User: The target is an AlpA family transcriptional regulator from Azonexus: MVNKEKVLAEEEKLVARQRAEARRAIVHQLLEQFSRLPNEAHVRLPVVMALYACSAATVWRNVKTGAVPVPRKFGSRVTAWNVGELRASLAA

The starting antibody Fv, with VH and VL each numbered sequentially, is: VH: EVQLVESGGGLVQPGGSLRLSCAASGFTFGFYVMSWVRQAPGKGLEWVSLISGNGSNIYYADSVKGRFTISRDNSKNTLYLQMNSLRAEDTAVYYCARFDLEEDYWYFDVWGQGTLVTVSS VL: DIQMTQSPSSLSASVGDRVTITCQASQDISDYLNWYQQKPGKAPKLLIYDATSLQTGVPSRFSGSGSGTDFTFTISSLQPEDIATYYCQQHDDLRFTFGQGTKVEIK

A model of the two together, with the target as the first chain:
């Protein structure tokens, strides 16, 4: 009885750790991709969320305030940010 | 109630300068992108300029770039447009507008009543 | 810049008539099109955003349709208070452009 509850708690811990590691790996990959892009390139919302370490809702709120640059539209519901503008914003 | 009230319009000679003001109330001014849009007498609407909430991102129409300067003072809830080297084609009613930007939905949701600028000899 | 062409430039109709205004973009703008109403002597007012979505508080007789380059604005049953000039406006890029306007009058 007690060993069973301990085993389930350890399994929940392991799953939570694996998910946190996967999230960190995704963020690291996005930031590595960003670091190699030319300033003329454009990136989509997941990269911007990684750069500013915030939710999608926070990205959009900060576009209005000016903490995040205004994105460009490319038709077919594609919204993307200029890499050079993001770099300038982050350096400020 | 959200309100925008423009002032500072008037008659000015070509080559002259004028500064427009827009007093905002009823919302958190520094959280919103603000814009100027103008309308020549008997003509349609023309976007002029856009400024982000903290003032760091500024955009101009090609027709005014280099002559007009948009600015804001969030401590006074006021938007400004400094207009230099004015020309006859700048004659218009100038509207202050609040720009809303929810993901890819972008629109001017609140407008002032406008202030008339006449550029004439 | 993206050119927005409205048709017609003006129209007259009777109360109760169906009114249709068209707007054509010089390039594909997806559904990034807004419609504004400007009553005589007044500031513009947003009616429809993103081609088809009705702004809060706007009567249901107003509607919009279309995507890409061809858009339509409709008043299903014209009312006396609908005397105004109507503008389409693209927001596909930051250099926003408006149609030249369509003046709607009552016969």
């Amino acid at each position: 009885m007690v060993n069973k509850e301990k085993v389930l708690a350890e399994e929940e811990k392991l799953v939570a750790r694996q998910r946190a590691e996967a999230r960190r790996a995704i963020v690291h990959q996005l930031l590595e991709q960003f670091s190699r892009l030319p300033n003329e390139a454009h990136v989509r919302l997941p990269v911007v969320m990684a750069l500013y370490a915030c939710s999608a809702a926070t990205v959009w709120r900060n576009v209005k305030t000016g903490a995040v640059p205004v994105p460009r539209k490319f038709g077919s519901r594609v919204t993307a940010w200029n890499v050079g503008e993001l770099r300038a914003s982050l350096a400020a | 109630e959200v309100q925008l009230v423009e002032s500072g319009g008037g008659l000015v000679q070509p080559g002259g300068s004028l500064r427009l003001s827009c007093a905002a109330s009823g919302f958190t001014f520094g959280f919103y992108v603000m814009s100027w849009v103008r309308q020549a007498p008997g003509k349609g609407l023309e976007w002029v300029s856009l400024i982000s909430g903290n003032g760091s991102n500024i955009y101009y129409a090609d027709s005014v770039k280099g002559r007009f300067t948009i600015s804001r003072d969030n401590s006074k809830n006021t938007l400004y447009l400094q207009m230099n080297s004015l020309r006859a084609e700048d004659t218009a009613v100038y509207y202050c507008a609040r720009f809303d930007l929810e993901e890819d939905y972008w629109y001017f949701d609140v407008w002032g009543q406008g202030t008339l600028v006449t550029v004439s000899s | 810049d993206i050119q927005m062409t409205q048709s017609p430039s003006s129209l007259s109709a009777s109360v109760g008539d169906r009114v249709t205004i068209t707007c054509q973009a010089s390039q594909d703008i997806s559904d990034y099109l807004n419609w504004y109403q400007q009553k005589p002597g007044k500031a513009p007012k947003l009616l429809i955003y993103d081609a088809t979505s009705l702004q809060t508080g706007v009567p249901s007789r107003f509607s919009g349709s279309g995507s890409g380059t061809d858009f339509t604005f409709t008043i299903s049953s014209l009312q006396p208070e609908d005397i105004a000039t109507y503008y389409c406006q693209q927001h596909d890029d930051l250099r926003f452009t408006f149609g030249q306007g369509t003046k709607v009058e009552i016969k």

Nothing here is measured; every structure and effect on binding is a model's prediction. What does VH V33L do as the first step?

Reply: It is far superior by the score and becomes the reference, the design that further mutations build on. In CDR-H1, leucine rests against target K64 just as valine does. Elsewhere, VL D50 gains a salt bridge to target R77, and the VH D104 backbone loses a hydrogen bond to target K73. These shifts do not clearly explain so large a gain.

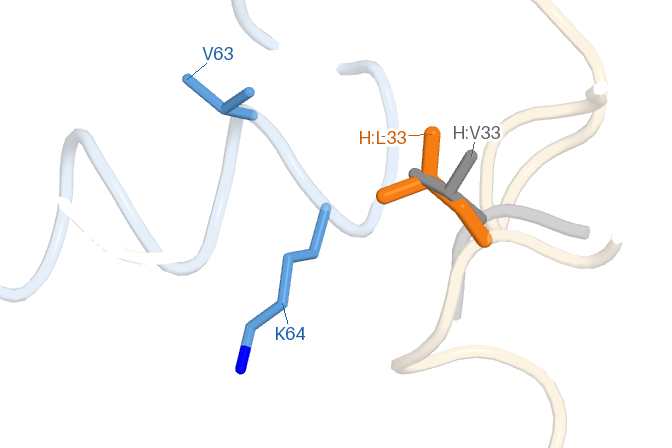
VH V33L is shown by V63 and K64, with the old side chain gray, the new one orange and target residues blue. Only one of the repeated predictions is pictured each time, with dashes for its possible hydrogen bonds; the discussion ignores those that don't recur across predictions.

User: What about VH L33M with VH W106R?

Reply: This is expected to be a far weaker binder. In the reference, VH L33 meets target K64, and VH W106 in CDR-H3 lies against target V70, P71 and K73. The variant cannot be placed reliably, so its contacts are unknown. Putting a charge on a largely nonpolar patch may hurt, but this step does not separate the two mutations.

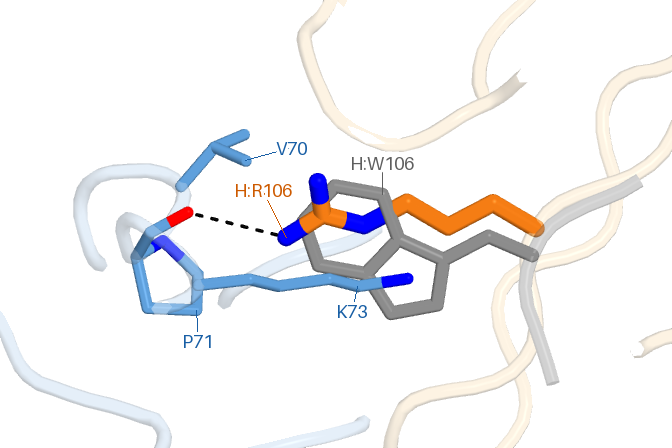
VH W106R is shown with target V70, P71 and K73.

User: How do VH F31Y and VL Y32F fare together?

Reply: The pair is inferior by the score. Either ring at VH 31 only grazes target K64 and T65. In CDR-L1, phenylalanine keeps the contact with target K73 and touches R77, but tyrosine's hydrogen bond to the R77 backbone is gone. The missing hydroxyl is a plausible cost.

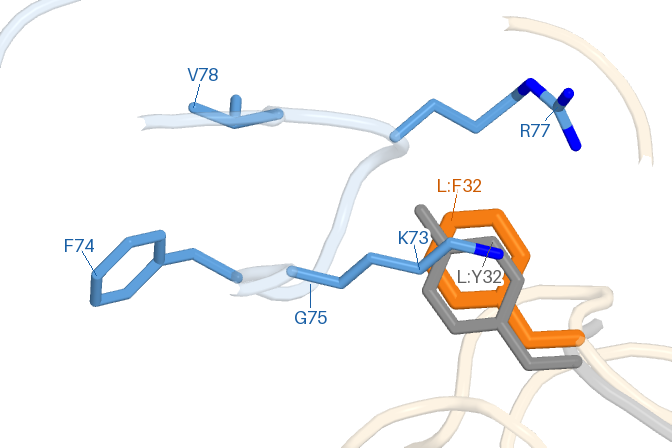
VL Y32F appears beside target K73, F74, G75, R77 and V78.

User: And VH S56T with VH E103T?

Reply: A weaker binder is expected. Both threonines preserve the old contacts: a hydrogen bond to the target G66 backbone from VH 56, and packing against target W60 from VH 103. The cost may be indirect, since VH L101 leaves target V63 and VL D50 loses its salt bridge to target R77, although VH D104 regains its bond to target K73.

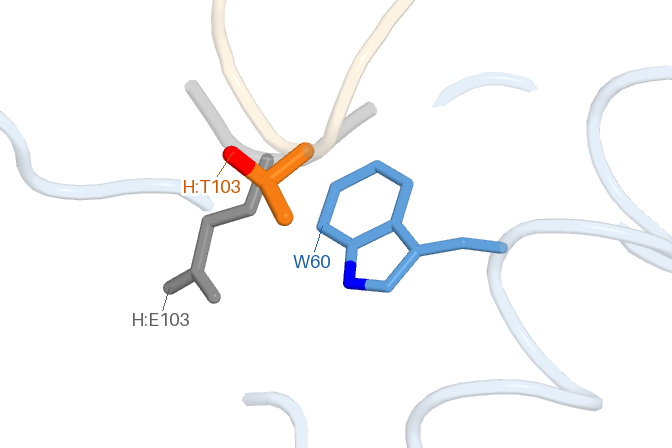
VH E103T is drawn next to target W60.

User: What happens with VL D31G and VL D92F?

Reply: The design is superior by the score, and both mutations enter the reference. Glycine gives up a salt bridge to target R77 and makes no lasting contact. In CDR-L3, where aspartate hardly reaches target K73, phenylalanine lies along K73, F74 and G75. VL L94 also picks up target R72. The added packing probably outweighs the lost charge pair, though neither mutation is tested alone.

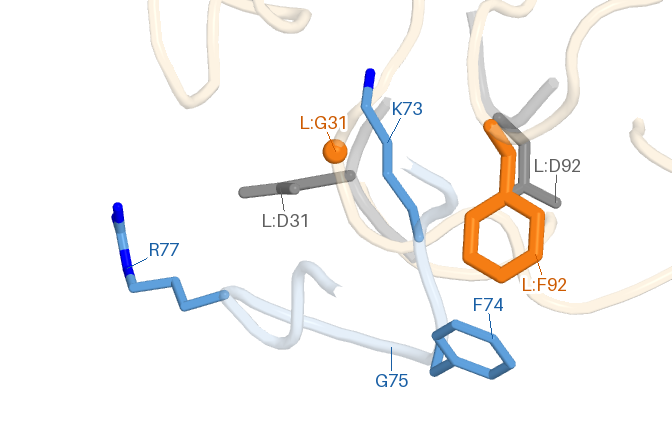
VL D92F and VL D31G are shown with target K73, F74, G75 and R77.

User: What comes of VH L101I plus VH W106F?

Reply: It is inferior by the score. Isoleucine still meets target W60, V63 and K64, and phenylalanine still meets V70, P71 and K73. VH D104 even adds contacts with target W60, K73 and T79, while VL L94 loses target R72. The contacts give no clear cause; a smaller ring or a differently branched chain may fit less closely.

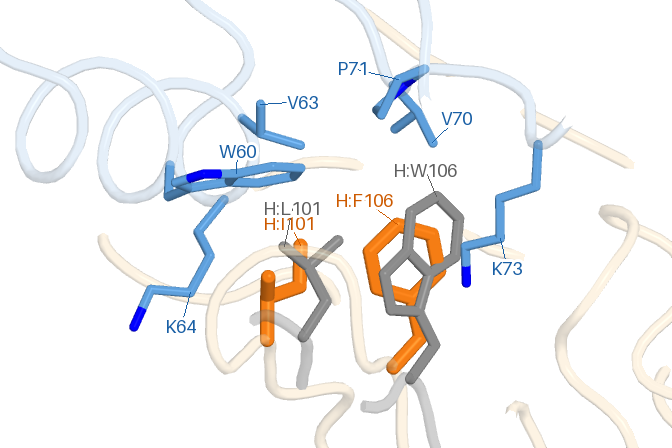
VH W106F and VH L101I appear with target W60, V63, K64, V70, P71 and K73.

User: Suppose VH L101I is paired with VH W106R.

Reply: That is expected to be a much weaker binder. Arginine hydrogen-bonds to the target P71 backbone and touches K73, but tryptophan's packing against V70 and P71 disappears. Isoleucine loses target K64, which gains a salt bridge from VH E102. VL H91 also loses both hydrogen bonds to target K73, suggesting that the pair disturbs how this lysine is held.

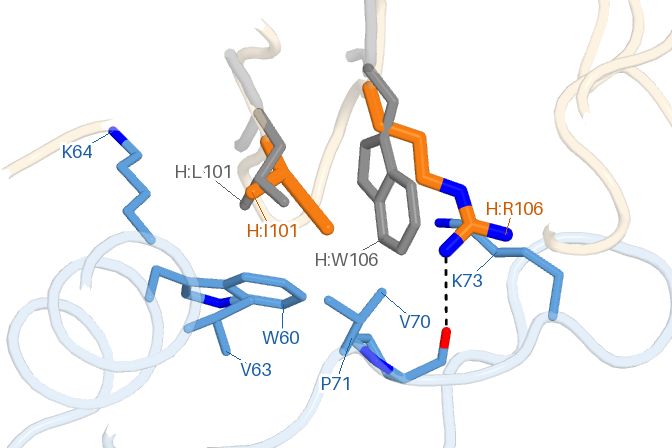
VH L101I and VH W106R are drawn with target W60, V63, K64, V70, P71 and K73.

User: What does the reversal VH L33V do?

Reply: It is about level by the score, and the reference keeps leucine. Both residues touch target K64, though with valine VH N57 loses its bond to the target G66 backbone. Leucine's large advantage in the first step therefore seems to depend on the surrounding sequence.

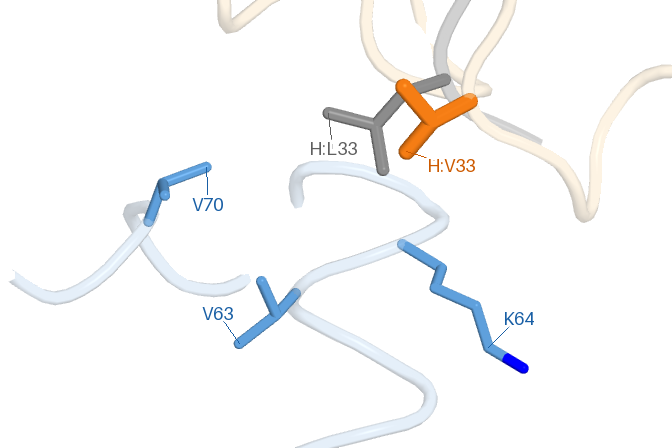
VH L33V is shown near target V63, K64 and V70.

User: How about VH N57L and VH E103V?

Reply: They are far inferior by the score. In the reference, VH N57 in CDR-H2 hydrogen-bonds to the backbone of target G66 and V68, and VH E103 leans on target W60. No trustworthy arrangement emerges for the variant. A leucine side chain cannot make those bonds, which may matter, but valine could share the blame.

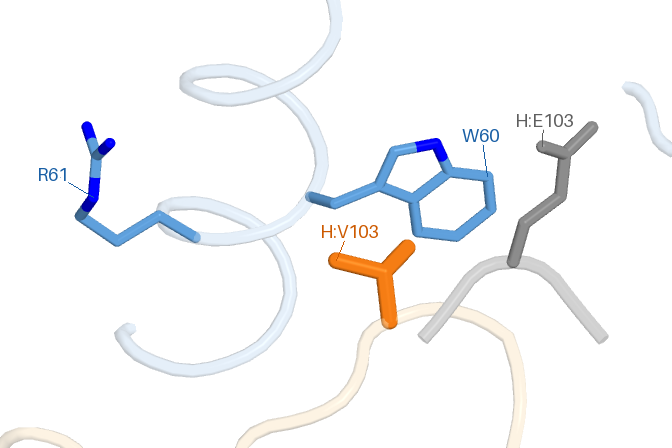
VH E103V, overlaid on the reference pose, is shown with target W60 and R61.

User: And VH N57H with VH W106I?

Reply: A far weaker binder is expected, and its position on the target is too uncertain to read contacts from. Histidine may not reproduce asparagine's bonds to target G66 and V68, and isoleucine offers much less surface than tryptophan for target V70, P71 and K73. Either could be responsible.

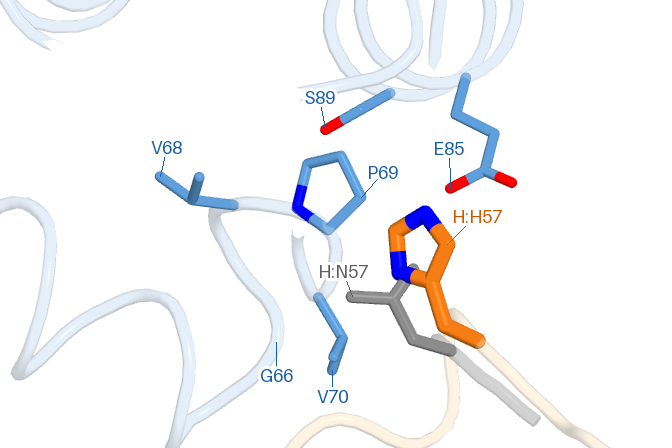
VH N57H, overlaid on the reference pose, appears with target G66, V68, P69, V70, E85 and S89.

User: What if VH L33V comes with VH N54Q?

Reply: The result is inferior by the score. Valine keeps its contact with target K64 and is about neutral alone, which points to glutamine. It retains the bond between backbones at target T65, but loses asparagine's side-chain bond to that backbone and its contact with G66. The longer side chain probably fits poorly, despite new bonds from VH S52 to target T65 and VH E102 to target K64.

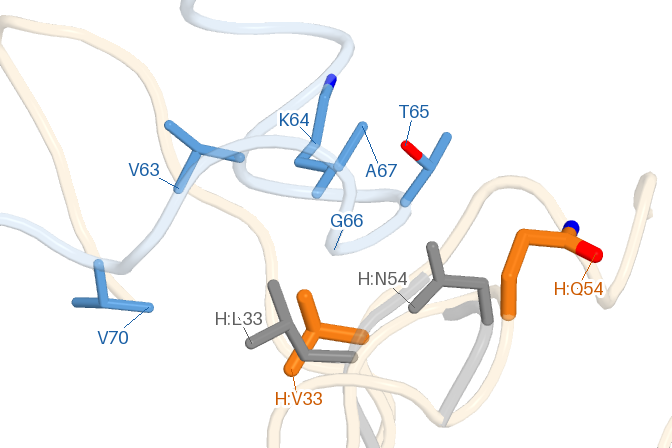
VH N54Q and VH L33V are shown with target V63 through A67 and V70.

User: What do VH F31D and VH N57R give?

Reply: They give what is expected to be a stronger binder, which becomes the reference. Aspartate, like phenylalanine, only brushes target K64 and T65. Arginine keeps the bond to the target G66 backbone, drops the one to V68, lies against G66 and P69, and hydrogen-bonds to S89. Meanwhile VH S56 loses its bond to target G66, and VL L94 leaves target R72. Arginine's reach is the likelier benefit, though it is not isolated.

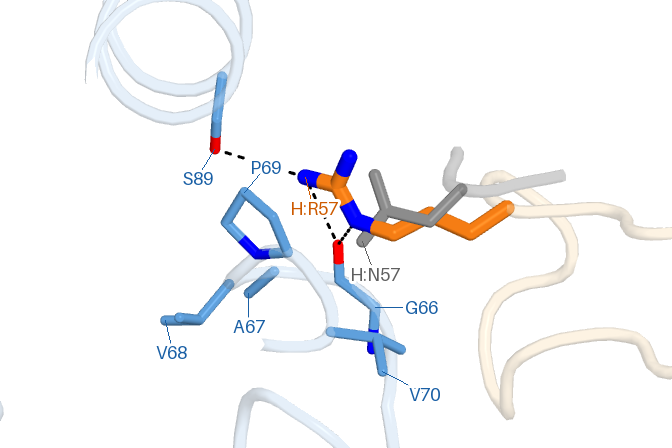
VH N57R is drawn with target G66 through V70 and S89.

User: How does VH S52L do alone?

Reply: It is far inferior by the score. The small CDR-H2 serine scarcely contacts target K64, T65 and G66. Leucine presses against G66 and V70, while VH R57 loses its bond to target G66 and its packing there and at P69. The extra bulk appears to displace a more useful neighbour.

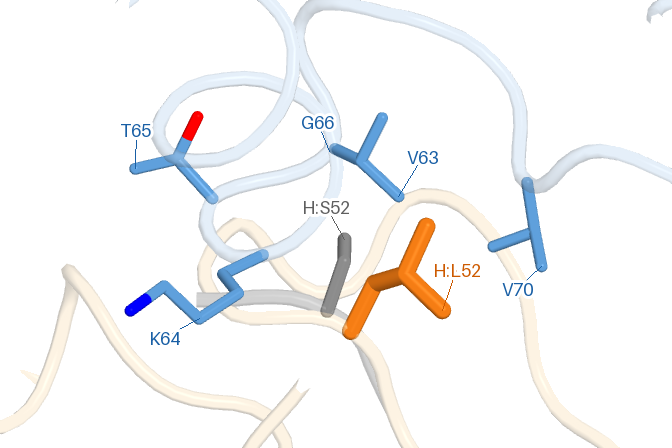
VH S52L appears with target V63 through G66 and V70.

User: What about VH N54S with VH R57N?

Reply: This is expected to be a weaker binder. Serine preserves the hydrogen bonds to target T65 but not the packing against T65 and G66. Asparagine bonds to the target G66 and V68 backbone but gives up P69 and S89. Hydrogen bonds gained by VH S56, VL S30 and VL Y32 apparently do not compensate for the shorter side chains.

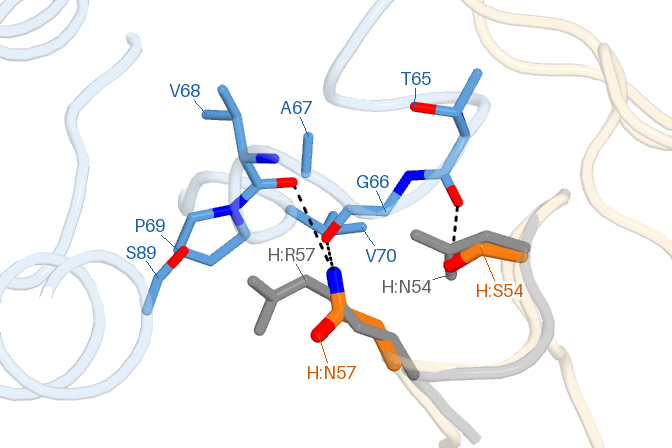
VH R57N and VH N54S are shown with target T65 through V70 and S89.

User: And VH E103M together with VL Y32Q?

Reply: The combination is inferior by the score. Methionine touches target W60 as glutamate does, and glutamine keeps tyrosine's contact with target K73 while adding a hydrogen bond to it. The contacts do not explain the decline; losing an aromatic ring or a negative charge might.

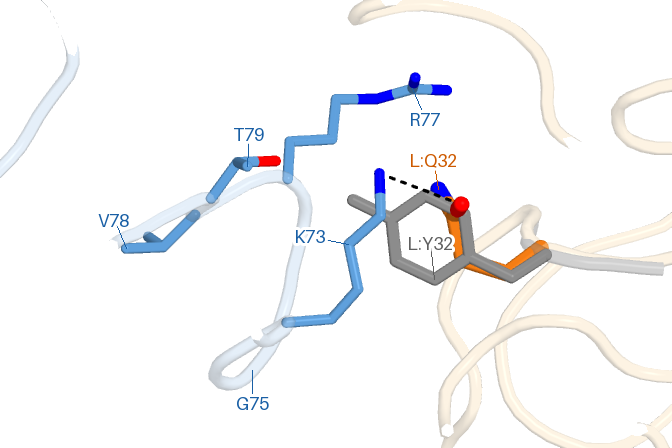
VL Y32Q is drawn beside target K73, G75, R77, V78 and T79.

User: What does VH W106R do by itself?

Reply: It is expected to be a far weaker binder, and here the mutation is isolated. Arginine bonds to the target P71 backbone but abandons the packing against V70 and P71, and brings its positive charge close to K73. VL H91 loses its backbone bond to target K73, and VH L101 loses target K64. Lost nonpolar contact and charge repulsion probably both contribute.

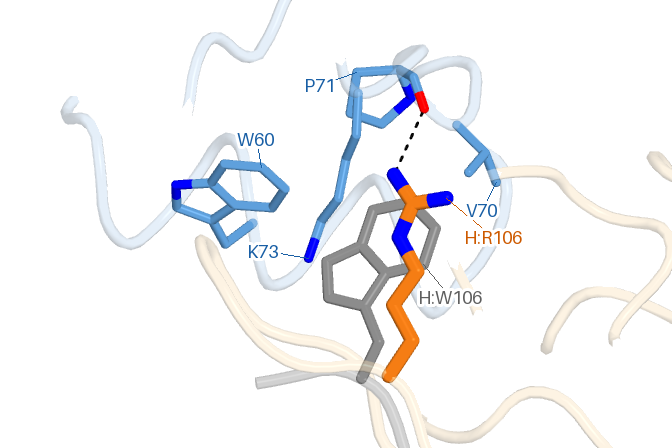
VH W106R appears with target W60, V70, P71 and K73.

User: How do VH E102D and VL S30R fare?

Reply: They are far inferior by the score. Aspartate keeps glutamate's contact with target W60. Serine only skims target G75, S76 and R77, whereas arginine settles against G75. These contacts do not account for so large a drop, though a new positive charge near target R77 may be unfavorable.

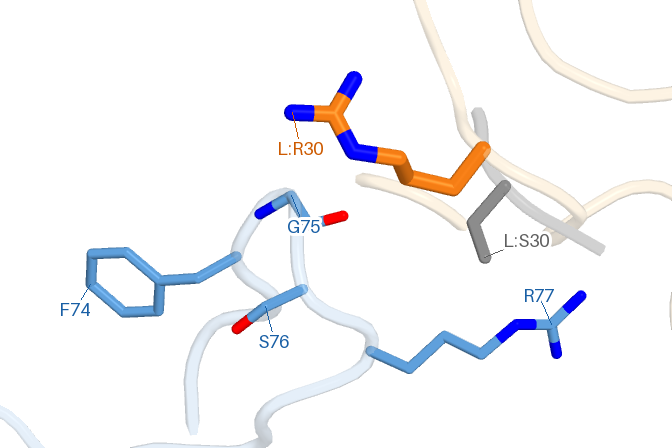
VL S30R is shown with target F74, G75, S76 and R77.

User: Which design is best overall, and what does this target want?

Reply: The best carries VH F31D, V33L and N57R with VL D31G and D92F. It is far superior to the start by the score, and its interface is predicted with confidence.

Its sequence is: VH: EVQLVESGGGLVQPGGSLRLSCAASGFTFGDYLMSWVRQAPGKGLEWVSLISGNGSRIYYADSVKGRFTISRDNSKNTLYLQMNSLRAEDTAVYYCARFDLEEDYWYFDVWGQGTLVTVSS VL: DIQMTQSPSSLSASVGDRVTITCQASQDISGYLNWYQQKPGKAPKLLIYDATSLQTGVPSRFSGSGSGTDFTFTISSLQPEDIATYYCQQHFDLRFTFGQGTKVEIK

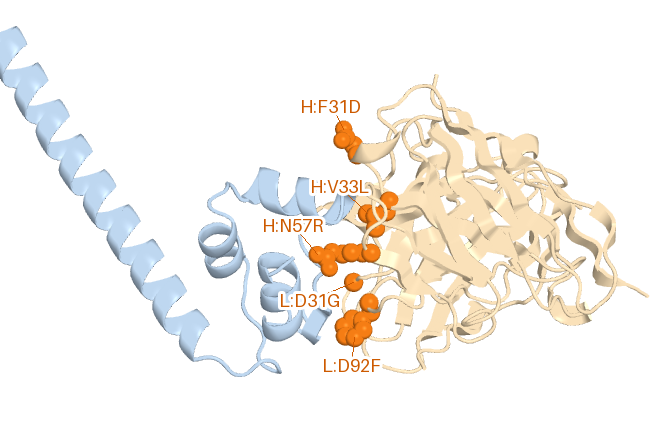
The whole complex is shown with the target pale blue, the binder pale orange and side chains that differ from the start as orange spheres.

The predictions favor a large aromatic residue at VH 106, with tryptophan covering target V70, P71 and K73. Around that lysine, they favor the rings of VL Y32 and VL F92 and hydrogen bonds from VL H91, while VH Y59 and VL L94 add packing at target V70. Target K64 takes a salt bridge from VH D100 and aliphatic contact from VH L101 and VH 33, where leucine or valine can serve. VH L101, E102 and E103 lie against target W60.

Along the target backbone at T65 and G66, the predictions favor a small serine at VH 52, backbone bonds from VH G53, asparagine at VH 54 and a long, polar arginine at VH 57. They argue most clearly against bulk at VH 52 and arginine at VH 106, and also against glutamine at VH 54. Leucine or histidine at VH 57, replacements for VL Y32 or the CDR-H3 glutamates, and arginine at VL 30 look unfavorable too, but only on the evidence of paired mutations.